The target was a nuclear transport factor 2 family protein from Flavobacteriaceae, possibly a single domain of it. Its site consisted of loops and a short helical stretch, rich in lysine and arginine. The binder was an 80-residue minibinder. Nothing was tested at the bench, and all structures and effects on binding are model predictions.

Target sequence: MKKITLLLVLIFAFSSYSQDSKITNEQKIKHVIHQFFESLEKKDAALMQKTTMDEAQIWRRYNNKKPIEMDMRFSKDDLPKMQALPDVKEVALQFEISLGNGIATAWVPYEFWVEDKFSHCGVDAFTLFEVDGKWKIISAAYTVEKQKCKRLTRKK

Starting binder: NRFAGMSPEEREKARRELFKDMEDALELFIEEMQELLQEGEEAAREGNKEALEEVIEDIEDAIEEYVAHMANLIEDLALL

Backbone model:
Amino acid sequence: MKKITLLLVLIFAFSSYSQDSKITNEQKIKHVIHQFFESLEKKDAALMQKTTMDEAQIWRRYNNKKPIEMDMRFSKDDLPKMQALPDVKEVALQFEISLGNGIATAWVPYEFWVEDKFSHCGVDAFTLFEVDGKWKIISAAYTVEKQKCKRLTRKK
Amino acid sequence: NRFAGMSPEEREKARRELFKDMEDALELFIEEMQELLQEGEEAAREGNKEALEEVIEDIEDAIEEYVAHMANLIEDLALL
Repeated sequence: MKKITLLLVLIFAFSSYSQDSKITNEQKIKHVIHQFFESLEKKDAALMQKTTMDEAQIWRRYNNKKPIEMDMRFSKDDLPKMQALPDVKEVALQFEISLGNGIATAWVPYEFWVEDKFSHCGVDAFTLFEVDGKWKIISAAYTVEKQKCKRLTRKK
Repeated sequence: NRFAGMSPEEREKARRELFKDMEDALELFIEEMQELLQEGEEAAREGNKEALEEVIEDIEDAIEEYVAHMANLIEDLALL
């Protein structure tokens, strides 16, 4: 009787902890990515810095150019430039998240708007680490597309 | 006007970049239309009505996207 009661308490505690941990981590990751997009919209360098590791790398692939062009920058190098941005908005179309063991990836088709006009679309591929109970972006790779935008969320 | 602070030299460079962007956009649009034509021919050959309807939708979307993109480039050119 007492051993069975202890086992049931442990089962309930484990189930509650496991369920809360998974939902919370996925929601935290989506929230960090939304904060990263919000930082662009509000030109908030402190918010961008909060959501990224200090040496976070950002890779860009220009699928809208011939020939295709690619470059890399550190996210921190964007911080002093943010106040000079035009009014911009990045919109996530969906999230495909994989997580576990303190690492996550997010596949995020997106639209980008400049001065309330559609500019381009693409896919953001984020990698995140959990650091001291907080998720932070360690890298992103994204495409810039001017075509096939309505097909980004379709299964192939 | 995002070009208002540019020197004459900066504006001329921006015009050349806009024309390159227009050229690239057209070339990519032509390539997409060729791909969609091939997909449509395959769907028709297979009698796959659902695939053919999807190709038609993709053609409509591609035209809309190209027209909007080109309109934005033309608007920028008019500001330079």

At the start, the binder's first helix lay against target Asn64 and Lys66 and reached target Gln147, Lys148 and Arg151. Its second helix ran along the target segment from Lys146 to Arg154, with an outlying salt bridge to target Lys117. Each variant was made from the best design so far, the incumbent, and compared with it.

## Variant 1

Phe29→Leu/Glu31→Gln/Asp61→Glu was predicted to weaken binding greatly. Gln31 replaced a salt bridge to target Lys66 with a hydrogen bond, and Glu61 kept its bridge to target Arg154 but lost the one to Lys150. Leu29, like the phenylalanine, only grazed the target. Two hydrogen bonds to target Gln147 also disappeared. Weaker charge pairing may have contributed, though no edit was isolated.

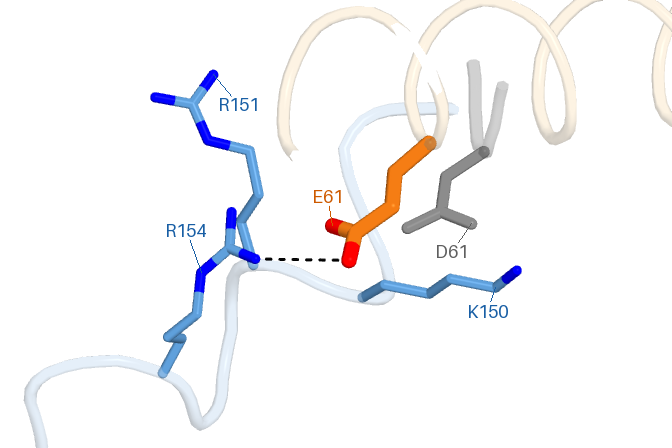
Asp61→Glu near target Lys150, Arg151 and Arg154, with the old side chain gray, the new one orange and target residues blue. These views use one predicted model apiece and draw its polar contacts as dashes; the text counts only contacts that most of the models share.

## Variant 2

Glu27→Ile/Glu54→Asp/Asn72→Val ranked about level with the incumbent. Ile27 still rested against target Lys66, without the salt bridge, while positions 54 and 72 gave up marginal contacts. Binder Glu75 lost its bridge to target Lys117, and binder Asp58 gained one to target Arg151. The lost contacts seemed dispensable, or were offset.

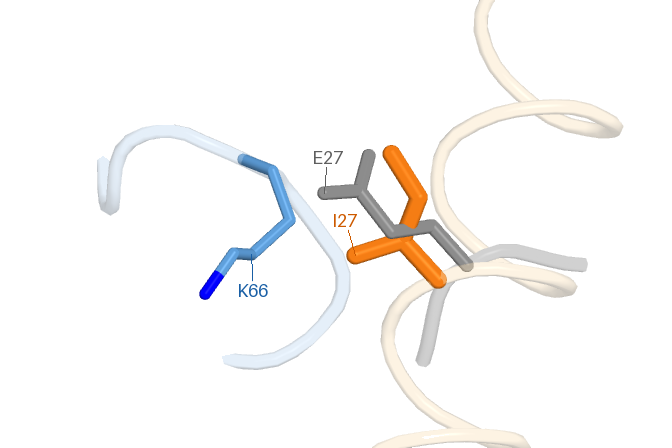
Glu27→Ile beside target Lys66.

## Variant 3

Leu28→Ile was expected to enhance affinity, and became the incumbent. Like leucine, this first-helix isoleucine sat against target Asn64 and Lys66. The backbone hydrogen bond to target Gln147 now came from binder Ala25 instead, and the second helix added contact with target Lys150 and Arg154. Two polar contacts from binder Glu32 and Glu35 were lost. Branching closer to the backbone may have seated the helices more favorably.

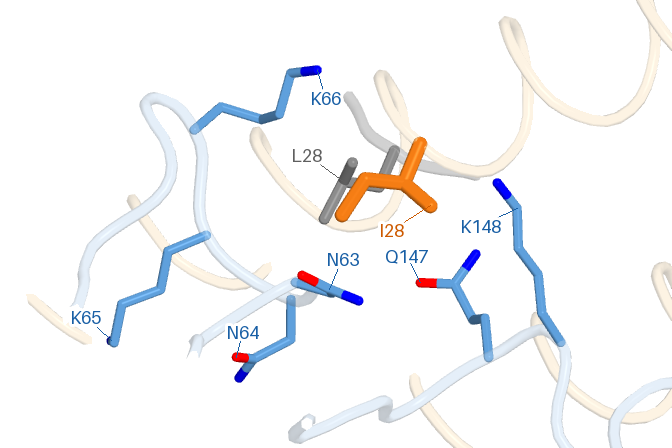
Leu28→Ile among target Asn64, Lys66 and Gln147.

## Variant 4

Asn1→Ser/Ile28→Leu/Glu65→Asp ranked far worse, and the binder could no longer be placed reliably. Asn1 had been free of the target, and Leu28 undid the previous gain. Binder Glu65, in the second helix, had hydrogen-bonded to the backbone of target Lys148, Cys149 and Lys150. Shortening it may have strained that arrangement.

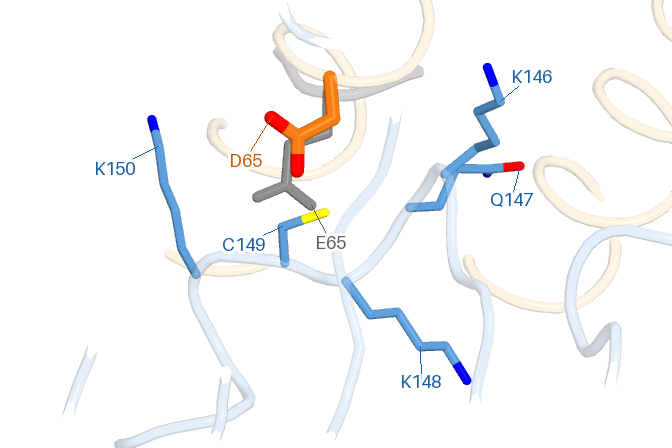
Glu65→Asp beside target Lys148, Cys149 and Lys150.

## Variant 5

With Ile28→Asp alone, predicted binding was much weaker and no dependable bound arrangement emerged. A carboxylate replaced the hydrocarbon that had lain against target Asn64 and Lys66. Despite the nearby positive charge, this spot appeared to need nonpolar contact, which the long stem of a lysine can offer.

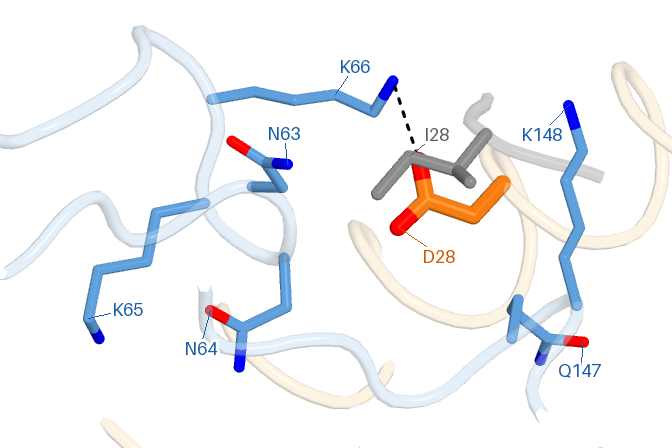
Ile28→Asp near target Asn64, Lys66 and Gln147.

## Variant 6

His69→Asn left predicted binding essentially unchanged. In the second helix, asparagine reproduced both the histidine's contact with target Lys146 and its hydrogen bond to target Gln147. The amide seemed an adequate substitute for the ring, and the incumbent kept histidine.

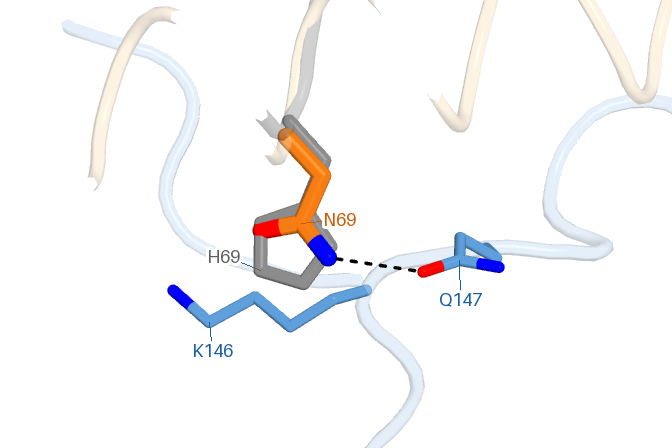
His69→Asn next to target Lys146 and Gln147.

## Variant 7

Glu57→Trp/Glu65→Asp/His69→Asn was expected to be a weaker binder. Trp57 only brushed target Arg154, where glutamate had formed a salt bridge, and binder Asp61 lost its bridge to target Lys150. Asp65 kept the backbone hydrogen bonds, although its side chain lay against different neighbors. Since Asn69 had been neutral alone, the cost probably came from position 57, position 65 or both.

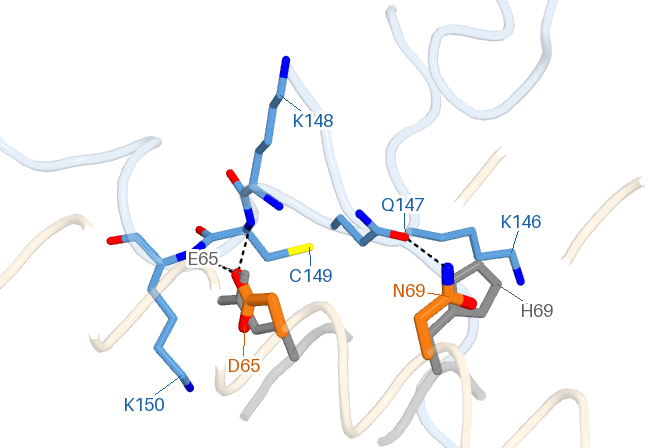
Glu65→Asp/His69→Asn along target Lys146 to Lys150.

## Variant 8

Glu27→Leu made no appreciable difference to the ranking. The incumbent's glutamate leaned on target Lys66, whereas leucine made no lasting contact. Together with the earlier isoleucine, this suggested that position 27 contributed little.

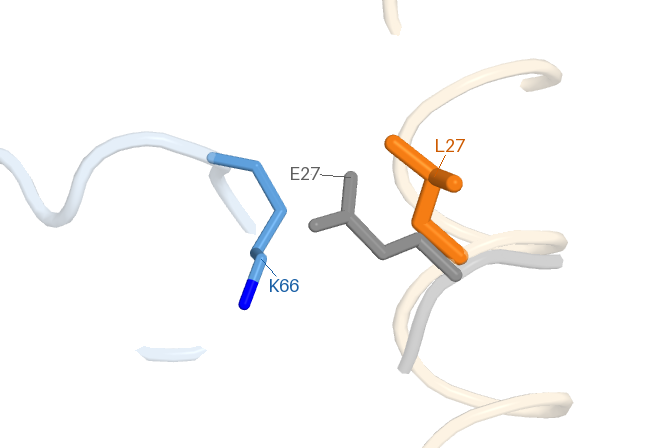
Glu27→Leu near target Lys66.

## Variant 9

Glu65→Tyr was predicted to weaken binding sharply, leaving the binder's placement uncertain. This single edit removed the carboxylate that had engaged the backbone of target Lys148, Cys149 and Lys150. A compact acidic group can accept several backbone hydrogen bonds at once, which a bulky phenol presumably could not match.

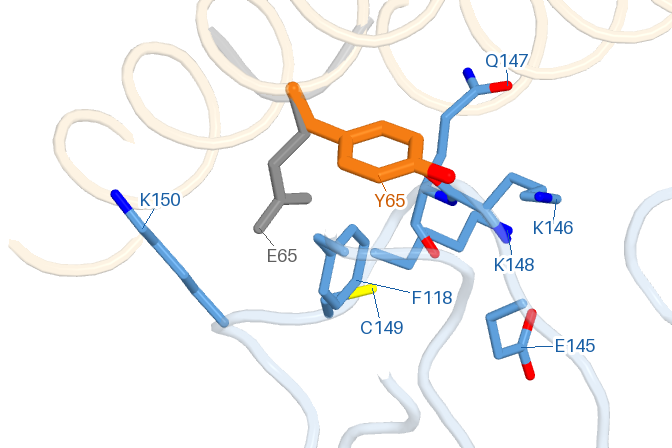
Glu65→Tyr, overlaid on the earlier design's pose, near target Lys148, Cys149 and Lys150.

## Variant 10

For Asp58→Glu/Tyr66→Asp/Glu75→Asp, predicted binding was far weaker. Glu58 bridged target Arg151 and Arg154 rather than Arg154 and Lys156, and Asp75 no longer paired with target Lys117. Binder Asp66 gained a hydrogen bond to target Gln147, while binder His69 lost one. These exchanges did not readily explain so large a drop, though removing the tyrosine ring may have disturbed the binder's own packing.

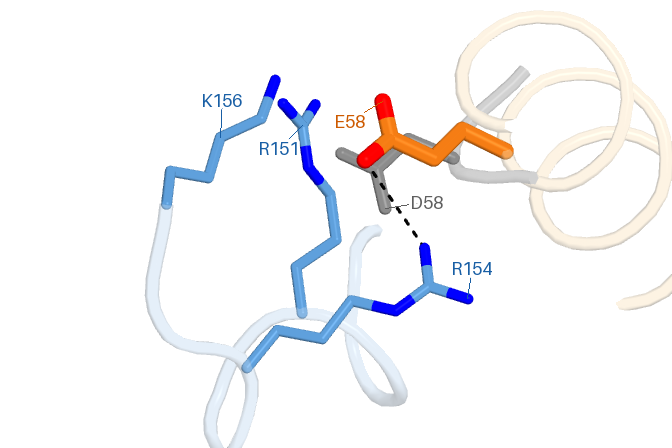
Asp58→Glu with target Arg151, Arg154 and Lys156.

## Variant 11

Ile28→Val/Phe29→Tyr/Glu65→Leu ranked far below the incumbent and gave no trustworthy complex. Valine offered less surface to target Asn64 and Lys66, and tyrosine added a hydroxyl at the fringe of the interface. Leucine's side chain could not hydrogen-bond to the target backbone, making position 65 a likely, though unisolated, cause.

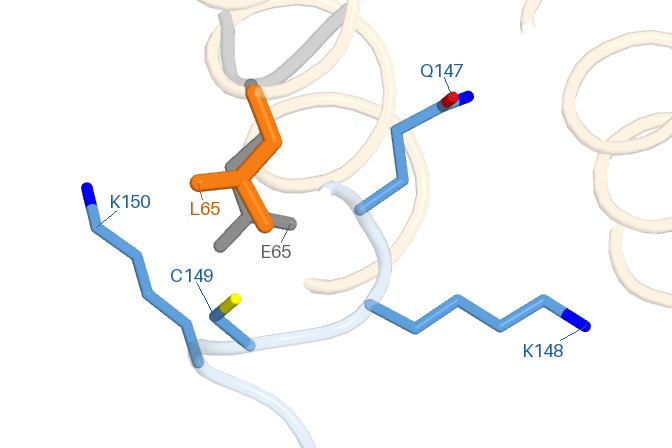
Glu65→Leu, superimposed on the earlier design's pose, beside target Gln147 to Lys150.

## Variant 12

Glu27→Gln/Asn72→Val was expected to bind about as well as the incumbent. Gln27 preserved the contact with target Lys66. Val72 lost touch with target Lys117, and binder Glu75 again lost its salt bridge there, further evidence that this outlying lysine mattered little.

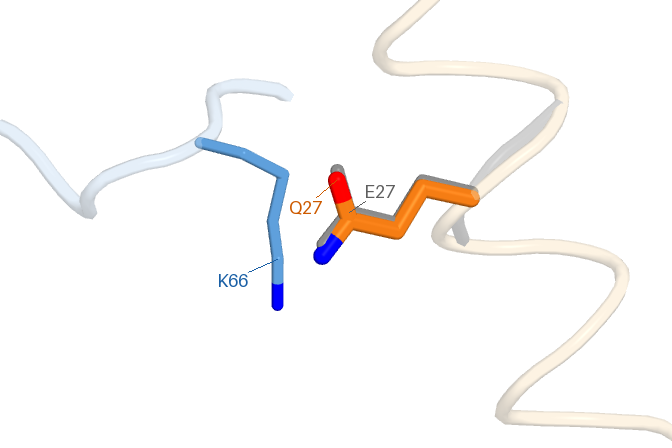
Glu27→Gln against target Lys66.

## Variant 13

Ala62→Gly/His69→Tyr was predicted to strengthen binding, and both edits were carried forward. Tyr69 gave up the hydrogen bond to target Gln147 but lay against both that residue and target Lys146. Binder Ile28 now reached target Gln147 too, while the contacts with target Lys117 lapsed. The broader ring plausibly covered these long side chains better. Position 62 had no persistent target contact before or after, but an indirect contribution could not be excluded.

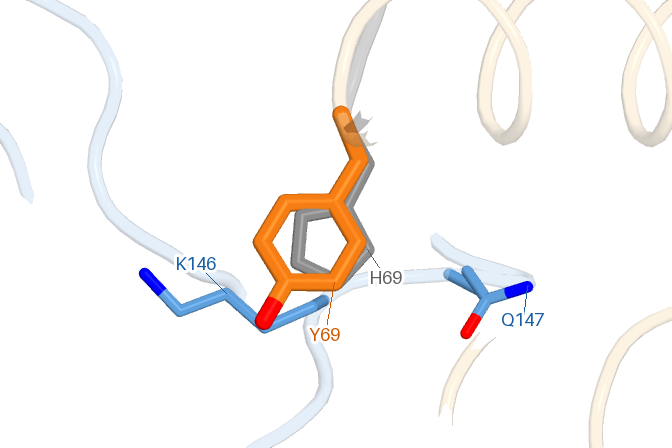
His69→Tyr against target Lys146 and Gln147.

## Variant 14

Glu32→Lys/Tyr69→Met was expected to reduce affinity severely, and its docking was unresolved. Binder Glu32 had touched target Lys148 and paired with target Arg151, so lysine put a positive charge beside two others. Methionine also replaced the ring at position 69 with a flexible chain. Repulsion was a plausible cause, but the edits were not separated.

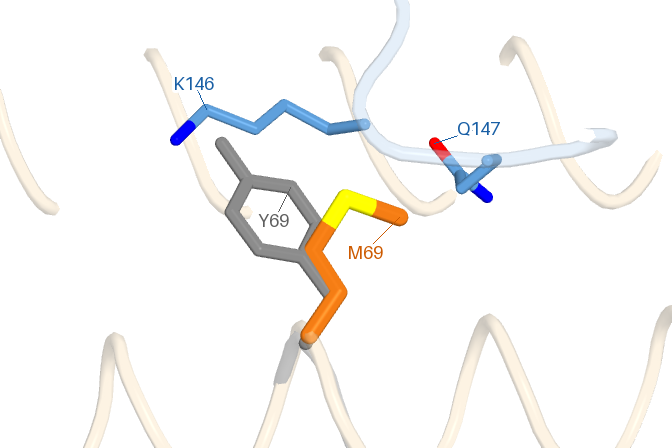
Tyr69→Met, placed on the earlier design's pose, near target Lys146 and Gln147.

## Variant 15

Glu35→Asp/Tyr69→Asp was expected to be a much weaker binder. Neither residue at position 35 held a target contact. Asp69 still touched target Lys146, but both it and binder Ile28 lost contact with target Gln147. New contacts from binder Tyr66 and Glu75 did not compensate. Because asparagine had been tolerated at position 69, the charge may have mattered as well as the missing ring.

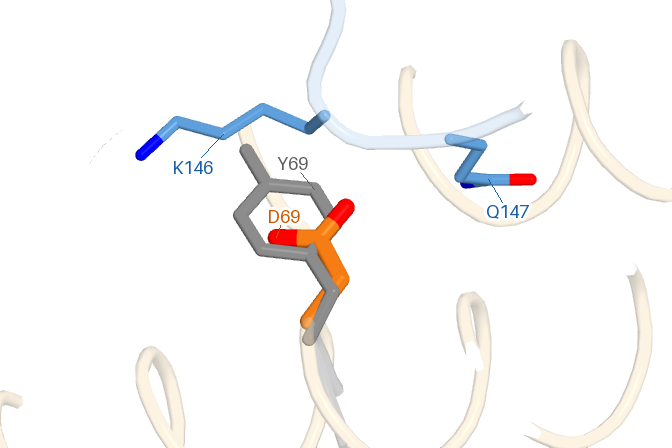
Tyr69→Asp beside target Lys146 and Gln147.

## Variant 16

Ala25→Lys/Glu27→Asp/Leu36→Lys ranked much worse, with no reliable binding position. Binder Ala25 had made a backbone hydrogen bond to target Gln147, and binder Leu36 had skimmed target Arg151. Position 27 had tolerated other edits, so the two lysines were the likelier problem, bringing positive charge toward a basic surface and, at position 25, extra bulk.

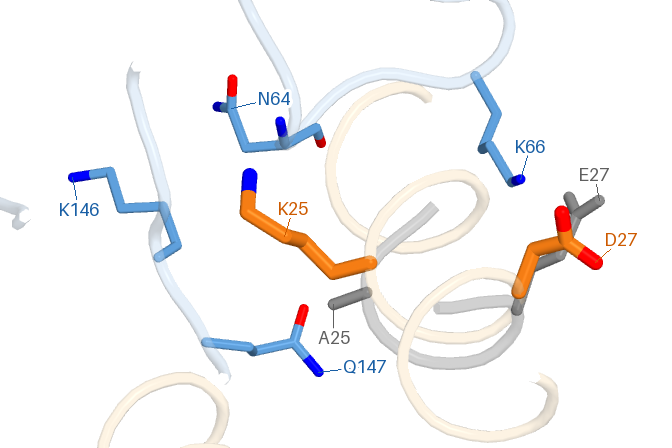
Ala25→Lys/Glu27→Asp, laid over the earlier design's pose, near target Asn64, Lys66, Lys146 and Gln147.

## Variant 17

With Val55→Ala, predicted binding stayed about the same. This second-helix position made no sustained contact with the target in either form, and the smaller side chain appeared to be tolerated. The incumbent retained valine.

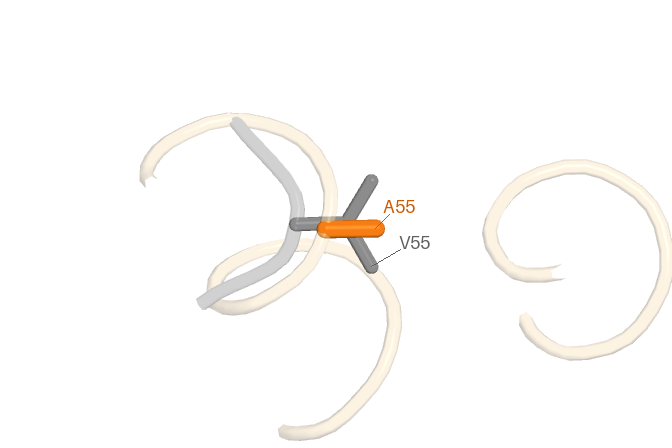
Val55→Ala, with no target residue close enough to be drawn.

## Variant 18

Glu32→Asp/Glu39→Arg/Asn72→Ser ranked better and became the incumbent. Asp32 kept the glutamate's contact with target Lys148 and its salt bridge to target Arg151, while positions 39 and 72 stayed clear of the target. A shorter acid might form the same bridge with less loss of flexibility, but the contacts did not explain the gain or assign it to one edit.

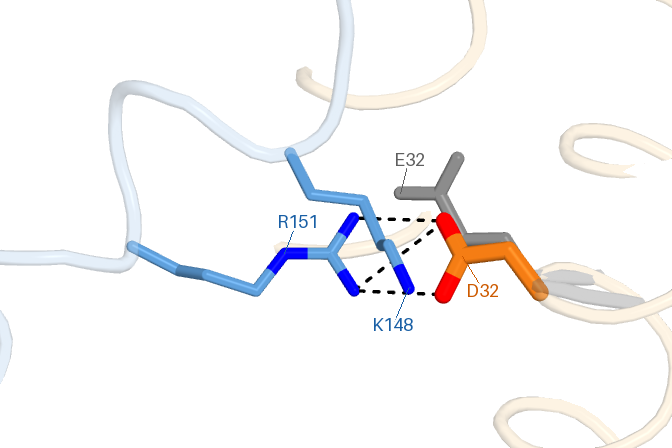
Glu32→Asp with target Lys148 and Arg151.

## Variant 19

Ile28→Gln was predicted to weaken binding substantially. Isoleucine had fitted against target Asn64, Lys66 and Gln147, whereas glutamine only skirted those residues and target Asn63. As with aspartate, a polar side chain seemed unable to replace the close nonpolar fit, even without a charge.

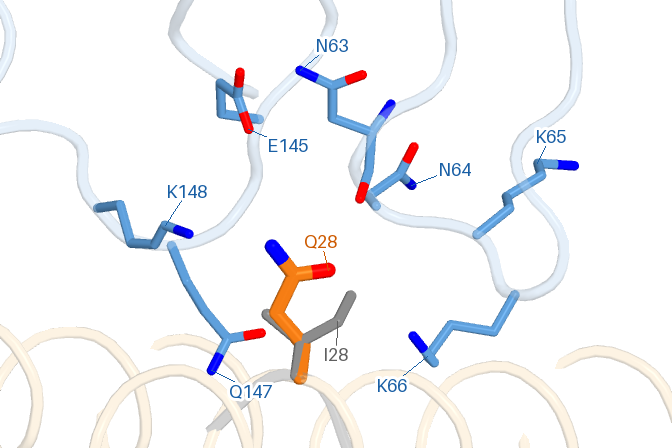
Ile28→Gln among target Asn63, Asn64, Lys66 and Gln147.

## The resulting design

The best design was variant 18, which carried Leu28→Ile/Glu32→Asp/Glu39→Arg/Ala62→Gly/His69→Tyr/Asn72→Ser. It ranked far better than the start, and its interface was predicted with confidence.

Final binder: NRFAGMSPEEREKARRELFKDMEDALEIFIEDMQELLQRGEEAAREGNKEALEEVIEDIEDGIEEYVAYMASLIEDLALL

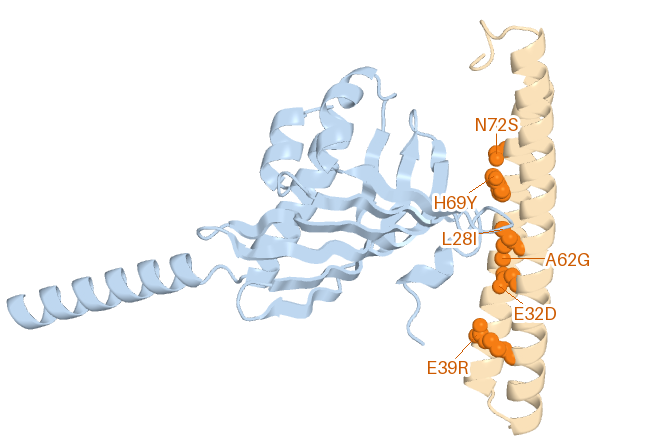
The whole final complex, with the target pale blue, the binder pale orange and side chains that differ from the start shown as orange spheres.

## What the target wants

The predictions favored an acidic binder face with well-fitted nonpolar contacts. The clearest requirements were at binder positions 28 and 65. At 28, isoleucine against target Asn64, Lys66 and Gln147 outranked leucine, and polar replacements ranked far worse. At 65, glutamate was favored for gripping the backbone of target Lys148 to Lys150, and every variant that replaced it fell in rank. Tyrosine at binder position 69, covering target Lys146 and Gln147, was also favored, although it arrived together with Gly62.

Around these, binder Glu31 paired with target Lys66, binder Asp32 with target Arg151, and binder Glu64 with target Lys150. Binder Glu57, Asp58 and Asp61 converged on target Arg154. None was edited alone, so their individual worth remained uncertain. Binder Lys20 and Asp24, never edited, hydrogen-bonded to the backbone of target Lys66. Positions 27, 55 and 72 were comparatively forgiving, and contact with target Lys117 appeared optional.

The predictions argued against polar residues at binder position 28 and against losing the carboxylate at 65. Less directly, they disfavored aspartate at 69 and lysines at 25, 32 or 36, where the binder faced the target's basic site.